# Interface mutations in a nanobody designed against flagellar protein FlbT

The binder covers a largely helical surface of flagellar protein FlbT from Rhodobacterales, where aromatic and aliphatic side chains lie among charged and polar ones. The target sequence may represent only one domain of the protein.

Target sequence: MALRLTLKPNEKIVVNGCVIRNADRRQLLTIENHADIVRGVDLLDESEAGTPVKNVYYFIQSCLLRPDIRDELVPVIQKDLAKLVPIFHEEIGGHIFEAANHVSGRDFYKAMRALRPLIKYEARLLEMLQSKDAETTAAE

Starting nanobody (VHH): QLQLVESGGGLVQAGGSMRLSCAASGSITGESMGWHRQAPGKQRELVAAIYRTFTLYDDSVKGRFTISRDNTKNTVYLQMNSLKVEDTAVYYCARENLITGIADYWGQGTQVTVSS

The predicted pose of the binder on its target:
């Protein structure tokens, strides 16, 4: 089945581990057969990897893009995923186990996809903690 | 512009230890940093890199060398133990990029000479 992608100006995508950057104009691409595609919004820069979940996501992304370091990085990823388990409750923690299984199978694309809901949850949790700290500081 | 200055090199006997330091002119918090070396007549090669909490070592130095960092001092270290004559080289500090594997912003280098 063909997949149609609208790329923003200068958007990066990853197609089967290959990084493609769009030029300065909006473009429509058709991918004629199956490919593992990571959109620019789902890619992290190193500077964005400042939280526990984003850090492990960034390492998984690095495994997708750098086959030469996978053997060294996979054990680090599994250790970091294990550290996340006690932080999150059972309902959301299933994403961690799904990601760990995909990393073990060297499917870094699916591992990244498994963690995306957890990134959203982490962001909301951090926002809630910041609001609590602000209320506590203001309650003098 | 990031500037990197290496120090701590010199002459050391085989089996000995030495610690190299790399002082950065600005914050290296969140940056990936590494050590490379160039022996006489050879190409520059990666020795060790630190990518956030992940460290990578060349096979020839695993178990003997340790890269570390002190972000409050903007300094990266290379602890070199059980030194061999083959470790003789000019050692360079650099900023690394995990995604590309290509270093930029290089120091001037510090000589390490291991005598038998």
């Amino acid at each position: 089945m063909a997949l149609r992608l609208t790329l923003k100006p200068n958007e990066k995508i990853v197609v089967n581990g290959c990084v493609i950057r769009n030029a300065d104009r909006r473009q429509l691409l058709t991918i004629e057969n199956h490919a593992d595609i990571v959109r620019g919004v789902d890619l992290l820069d190193e500077s964005e990897a400042g939280t526990p979940v984003k850090n492990v996501y960034y390492f998984i992304q690095s495994c997708l893009l750098r086959p030469d370091i996978r053997d060294e990085l996979v054990p680090v990823i599994q250790k970091d995923l294990a550290k996340l388990v006690p932080i999150f409750h059972e309902e959301i923690g299933g994403h961690i186990f799904e990601a760990a299984n995909h990393v073990s199978g060297r499917d870094f694309y699916k591992a990244m996809r498994a963690l995306r809901p957890l990134i959203k949850y982490e962001a909301r949790l951090l926002e809630m903690l910041q609001s609590k700290d602000a209320e506590t500081t203001a309650a003098e | 512009q990031l500037q990197l200055v290496e120090s701590g090199g010199g002459l050391v006997q085989a089996g000995g230890s030495m610690r190299l330091s790399c002082a950065a002119s600005g914050s290296i918090t969140g940056e990936s940093m590494g050590w490379h070396r160039q022996a006489p007549g050879k190409q520059r090669e990666l020795v060790a890199a630190i990518y956030r909490t992940f460290t990578l070592y060349d096979d020839s130095v695993k178990g003997r060398f340790t890269i570390s960092r002190d972000n409050t001092k903007n300094t990266v270290y290379l602890q070199m133990n059980s030194l061999k004559v083959e470790d003789t080289a000019v050692y360079y500090c650099a900023r690394e990029n995990l995604i590309t594997g290509i270093a930029d912003y290089w120091g001037q280098g510090t000589q390490v000479t291991v005598s038998s």

All structures and binding outcomes here are computed rather than measured. Residues are numbered sequentially along each chain, not by an antibody scheme.

In the starting model, binder F54 and L56 in CDR2 meet target E72, and F54 also reaches target F59, L73 and V76. In CDR3, binder L98 and I99 lie over target Y58 and S62. Binder S32 and R52 form hydrogen bonds with the target, and framework residue K62 forms a salt bridge with target E72. Each mutant is made from the running best, initially this starting design.

## CDR2 and CDR3 on the helical face

The first mutant combines R52L and T53R in CDR2. Binder R52 hydrogen-bonds to target N55 and to the backbone of target E46 and A49, and also rests against A49. Binder T53 only grazes target N55, F59 and D80. Predicted binding of the double mutant is stronger than that of the running best, and both mutations are carried forward.

Binder L52 now lies against target N55 and F59, while binder R53 forms a salt bridge with target D80, close to the like charge of target K83. Binder Y51 gains contacts with target E46, Y58 and F59. The hydrogen bond from binder S32 to target E46 is lost, as are the contacts of binder F54 with target V76 and binder L98 with target S62. Better nonpolar coverage of the target's aromatic rings may outweigh the lost hydrogen bonds, although neither mutation can be credited alone.

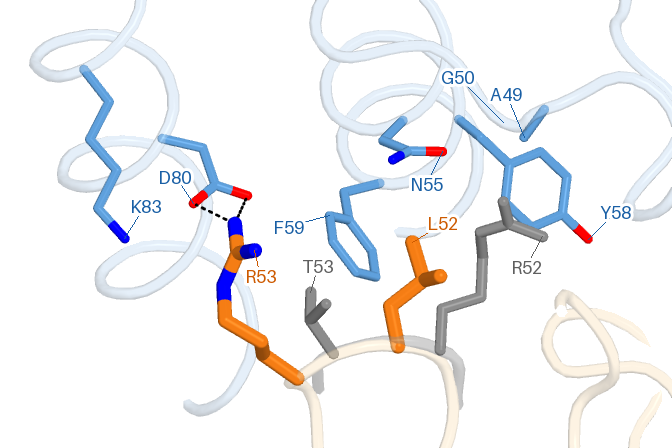
R52L and T53R near target N55, F59, D80 and K83, with old side chains in gray, new ones in orange and target residues in blue. The close-ups each come from a single predicted structure, whose polar contacts are dashed; the discussion ignores those that don't recur across predictions.

L98Q replaces a CDR3 leucine that contacts target Y58, F59 and I69 and whose backbone hydrogen-bonds to target E46 and R66. In the prediction, this variant looks like a far worse binder than the running best. It cannot be placed reliably on the target, so its new contacts are unknown. A polar amide is probably costly to bury among these hydrophobic side chains.

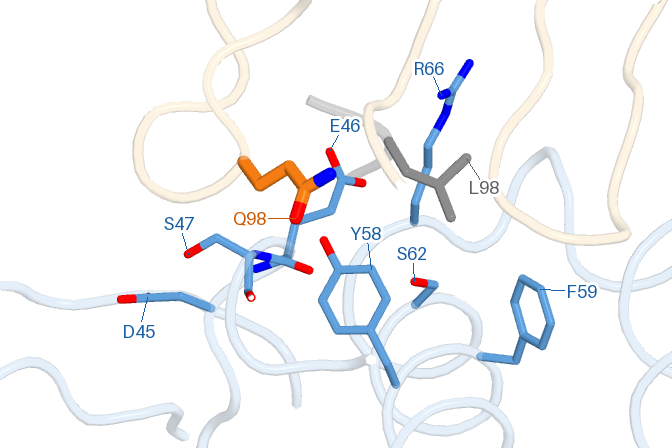
L98Q overlaid on the earlier design's pose, with target E46, Y58, F59 and R66.

The next mutant pairs L56E with E96H. Binder L56 rests against target I69 and E72, whereas binder E96 has only marginal contact with target E46. Once both mutations are made, the modelled interaction is severely undermined. No dependable binding arrangement emerges, and this mutant alone cannot show which change is responsible.

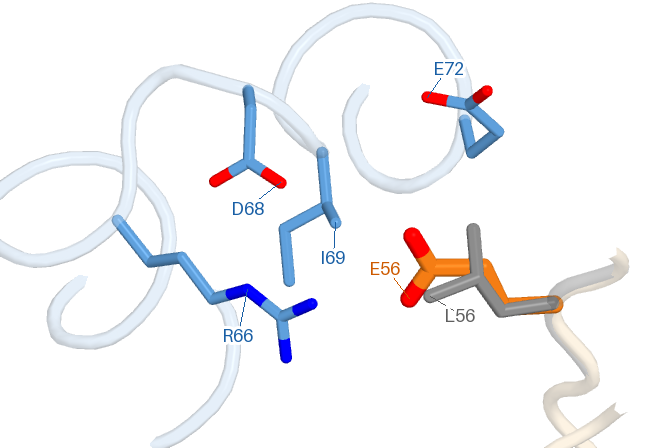
The L56E mutation of the double mutant overlaid on the earlier design's pose, with target R66, D68, I69 and E72.

L56E is then made alone, replacing the same leucine beside target I69 and E72 while keeping binder E96. Its predicted affinity, set against the running best, comes out far behind. The complex is again poorly defined, so L56E is sufficient for a large loss, while the effect of E96H remains unknown. Glutamate likely gives up hydrophobic contact with target I69 and brings a negative charge toward target E72.

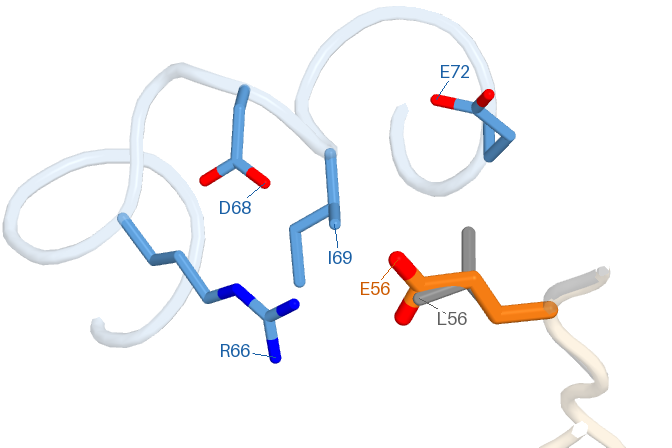
L56E alone overlaid on the earlier design's pose, with target R66, D68, I69 and E72.

## The region around target E46

S32Y places a large aromatic ring in CDR1, where the serine of the running best only brushes target E46. Computed binding deteriorates sharply versus the running best. The model offers no trustworthy placement for the mutant. Crowding is a possible cause, since a residue with little target contact may still have little room around it.

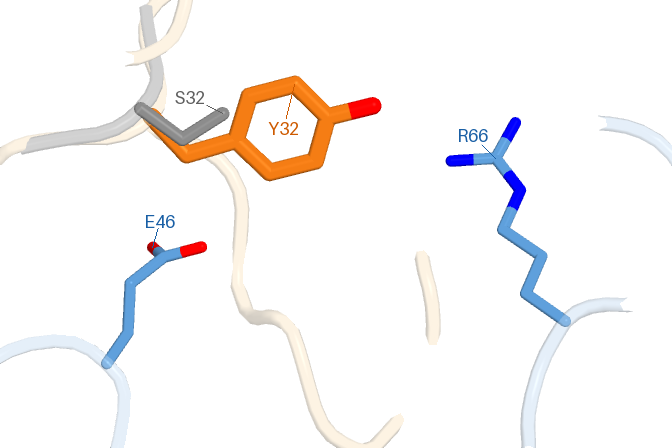
S32Y superimposed on the earlier design's pose, with target E46 and R66.

Y51F removes the hydroxyl from a CDR2 tyrosine that lies against target E46, Y58 and F59. Predicted binding is much weaker than for the running best, and the binder's position becomes uncertain. The contacts do not explain so large an effect, because the ring is retained and the tyrosine has no identified hydrogen bond to the target. The hydroxyl may suit the polar surroundings of target E46 or help to organize the binder itself.

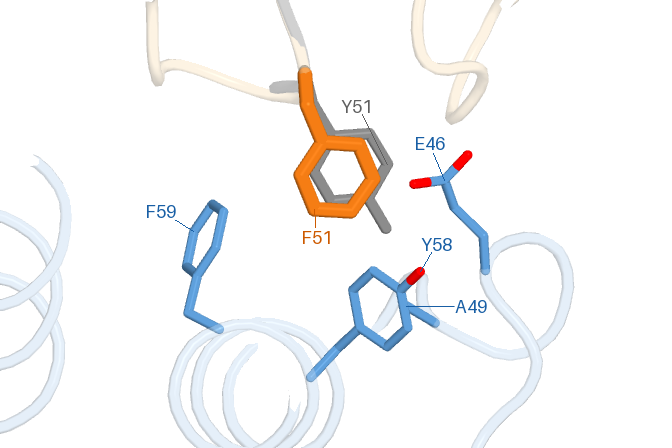
Y51F superimposed on the earlier design's pose, with target E46, A49, Y58 and F59.

E96F exchanges a CDR3 glutamate, only lightly in contact with target E46, for phenylalanine. The modelled variant looks like a much worse binder than the running best and has no well-defined docking geometry. Removing an acid near another acid might seem favorable, so the target contacts give no clear explanation. The glutamate may support the shape of CDR3, or the ring may be too bulky.

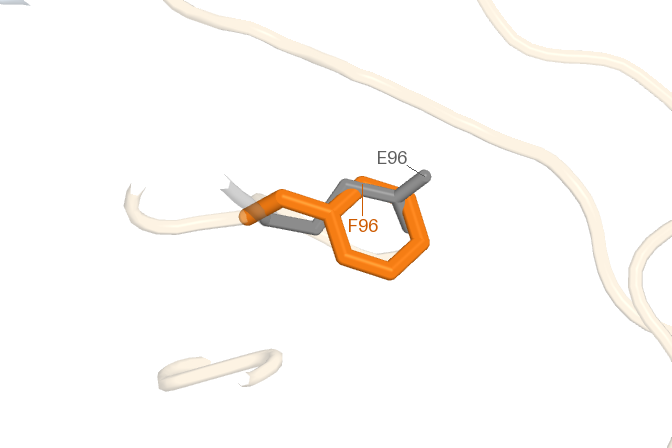
E96F superimposed on the earlier design's pose, with no target residue near enough to be drawn.

S32N substitutes a modestly larger, neutral polar residue for the binder serine at the fringe of target E46. With this mutation, the predicted interaction is greatly undermined relative to the running best. No new contacts can be assigned with confidence. If space limits this position, even an added amide appears to exceed it.

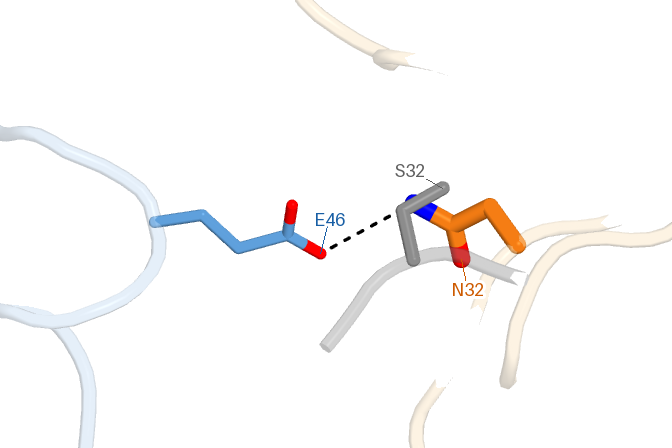
S32N beside target E46.

S32E gives the same lightly contacting position a longer, negatively charged side chain. Its computed affinity comes out far behind that of the running best, again without a reliable bound arrangement. Repulsion from target E46 could contribute, but it cannot account for the neutral tyrosine and asparagine mutants. A need for a small residue, or for serine's particular local geometry, fits all three.

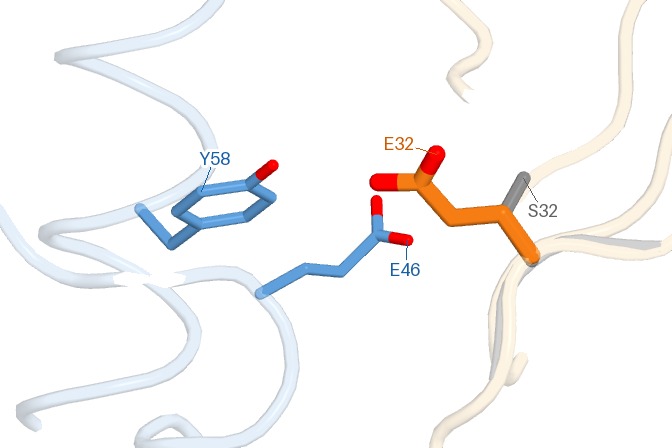
S32E laid onto the earlier design's pose, with target E46 and Y58.

## The surfaces near target L73, D80 and L65

F54M replaces the CDR2 ring that sits against target F59, E72 and L73 with a flexible hydrophobic chain. Predicted binding deteriorates greatly versus the running best, and the model does not settle on a credible complex. Hydrophobicity alone seems insufficient here. The flat, rigid ring probably fits beside target F59 and L73 in a way that methionine cannot reproduce.

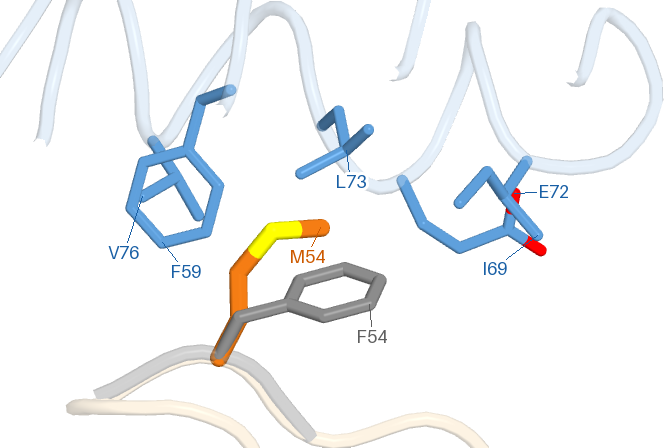
F54M laid onto the earlier design's pose, with target F59, I69, E72, L73 and V76.

R53D reverses the charge of the binder residue that forms a salt bridge with target D80 and lies near target K83. Predicted binding is stronger than for the running best, and this mutant, carrying L52 and D53, becomes the new running best. The salt bridge is gone and the aspartate lies near the like charge of target D80, so the contacts do not readily explain the gain. Relief of repulsion from target K83 may contribute, although no salt bridge to that lysine is seen.

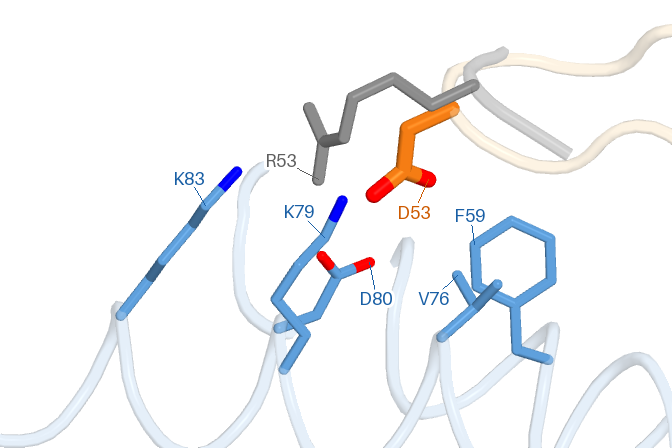
R53D with target F59, V76, K79, D80 and K83.

The next mutant combines F54E and I99E. In the running best, binder F54 contacts target F59, I69, E72 and L73, and binder I99 contacts target Y58, S62 and L65. The variant is predicted to be a far worse binder than the running best, and its placement is unresolved. Burying carboxylates against these largely nonpolar patches is probably unfavorable, but the contributions of the two mutations cannot be separated.

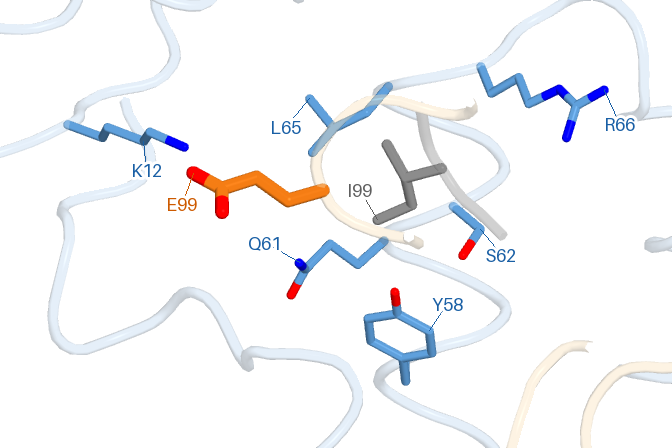
The I99E mutation of the double mutant overlaid on the earlier design's pose, with target Y58, Q61, S62 and L65.

I99V removes one carbon from the binder side chain that spans target Y58, S62 and L65. Once it is made, the modelled interaction is weakened relative to the running best. Valine still reaches target S62 and L65 but no longer meets Y58. The extra length of isoleucine therefore appears useful for reaching the aromatic ring.

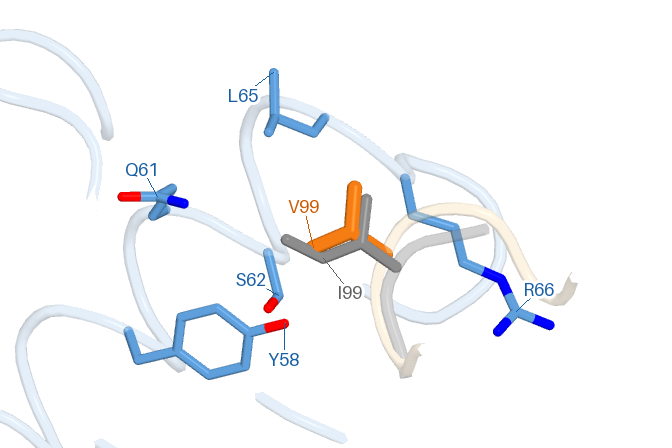
I99V with target Y58, Q61, S62, L65 and R66.

D53G removes the binder side chain that sits near the like charge of target D80. The predicted affinity of this variant comes out behind that of the running best. Glycine makes no persistent target contact, and eliminating the apparent repulsion brings no net benefit. Aspartate may favor a useful CDR2 conformation, or suit the nearby target lysines, better than either glycine or arginine does.

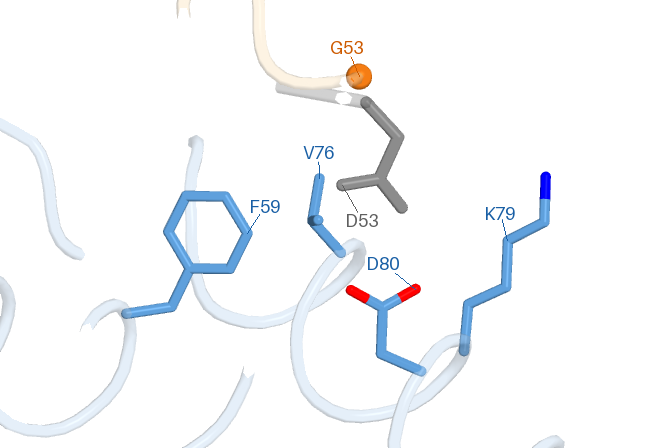
D53G with target F59, V76, K79 and D80.

I99N puts a polar residue of similar size in place of the binder isoleucine on target Y58, S62 and L65. Computed binding deteriorates severely versus the running best. The binder shifts to a different pose, in which its N99 contacts and hydrogen-bonds to target H89 and makes a backbone hydrogen bond to target Y121. Binder Y51 loses its contacts with target E46, Y58 and F59. Loss of a hydrophobic anchor probably destabilizes the original arrangement, and the new hydrogen bonds do not appear to compensate.

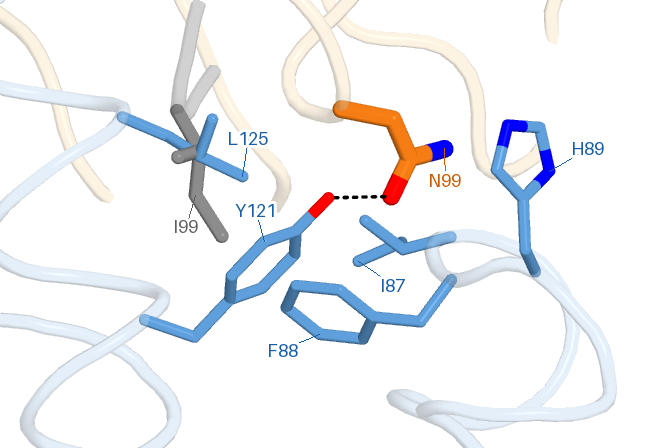
I99N with the earlier binder laid onto the mutant's pose, near target F88, H89 and Y121.

## The interface as a whole

The best design overall is the one produced by R53D. It differs from the start by R52L and T53D and is predicted to bind far better, with moderate confidence in the modelled interface.

Final nanobody: QLQLVESGGGLVQAGGSMRLSCAASGSITGESMGWHRQAPGKQRELVAAIYLDFTLYDDSVKGRFTISRDNTKNTVYLQMNSLKVEDTAVYYCARENLITGIADYWGQGTQVTVSS

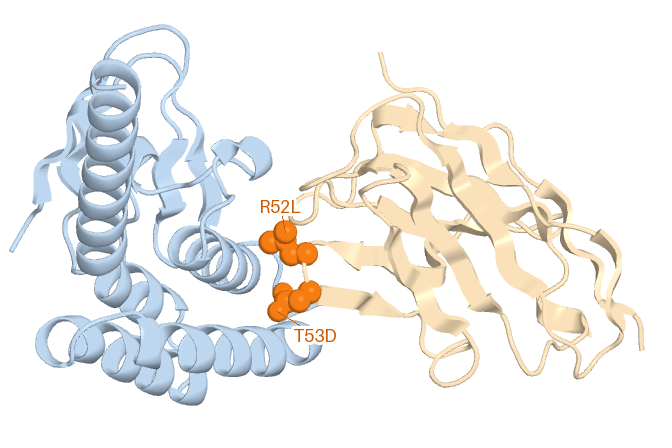
The whole final complex, with the target in pale blue, the binder in pale orange and the side chains that differ from the start as orange spheres.

The predictions favor a binder that covers target Y58 and F59 and the neighboring L65, I69 and L73 with closely fitting, mostly nonpolar side chains. In binder CDR2, this means tyrosine with its hydroxyl at 51, phenylalanine at 54 and leucine at 56. Leucine at 52 adds to that surface, although its effect is not isolated. In CDR3, the favored residues are leucine at 98, whose backbone also hydrogen-bonds to target E46 and R66, and isoleucine at 99, which is long enough to reach target Y58.

At the margins of the binder's footprint, the predictions favor serine at 32, glutamate over phenylalanine at 96, and aspartate over arginine or glycine at 53, even at the cost of a salt bridge. They disfavor polar or charged replacements for the hydrophobic contacts and larger side chains at 32. Even conservative substitutions at binder positions 51, 54 and 99 reduce predicted binding, so this surface appears to require specific side chains as well as hydrophobic character.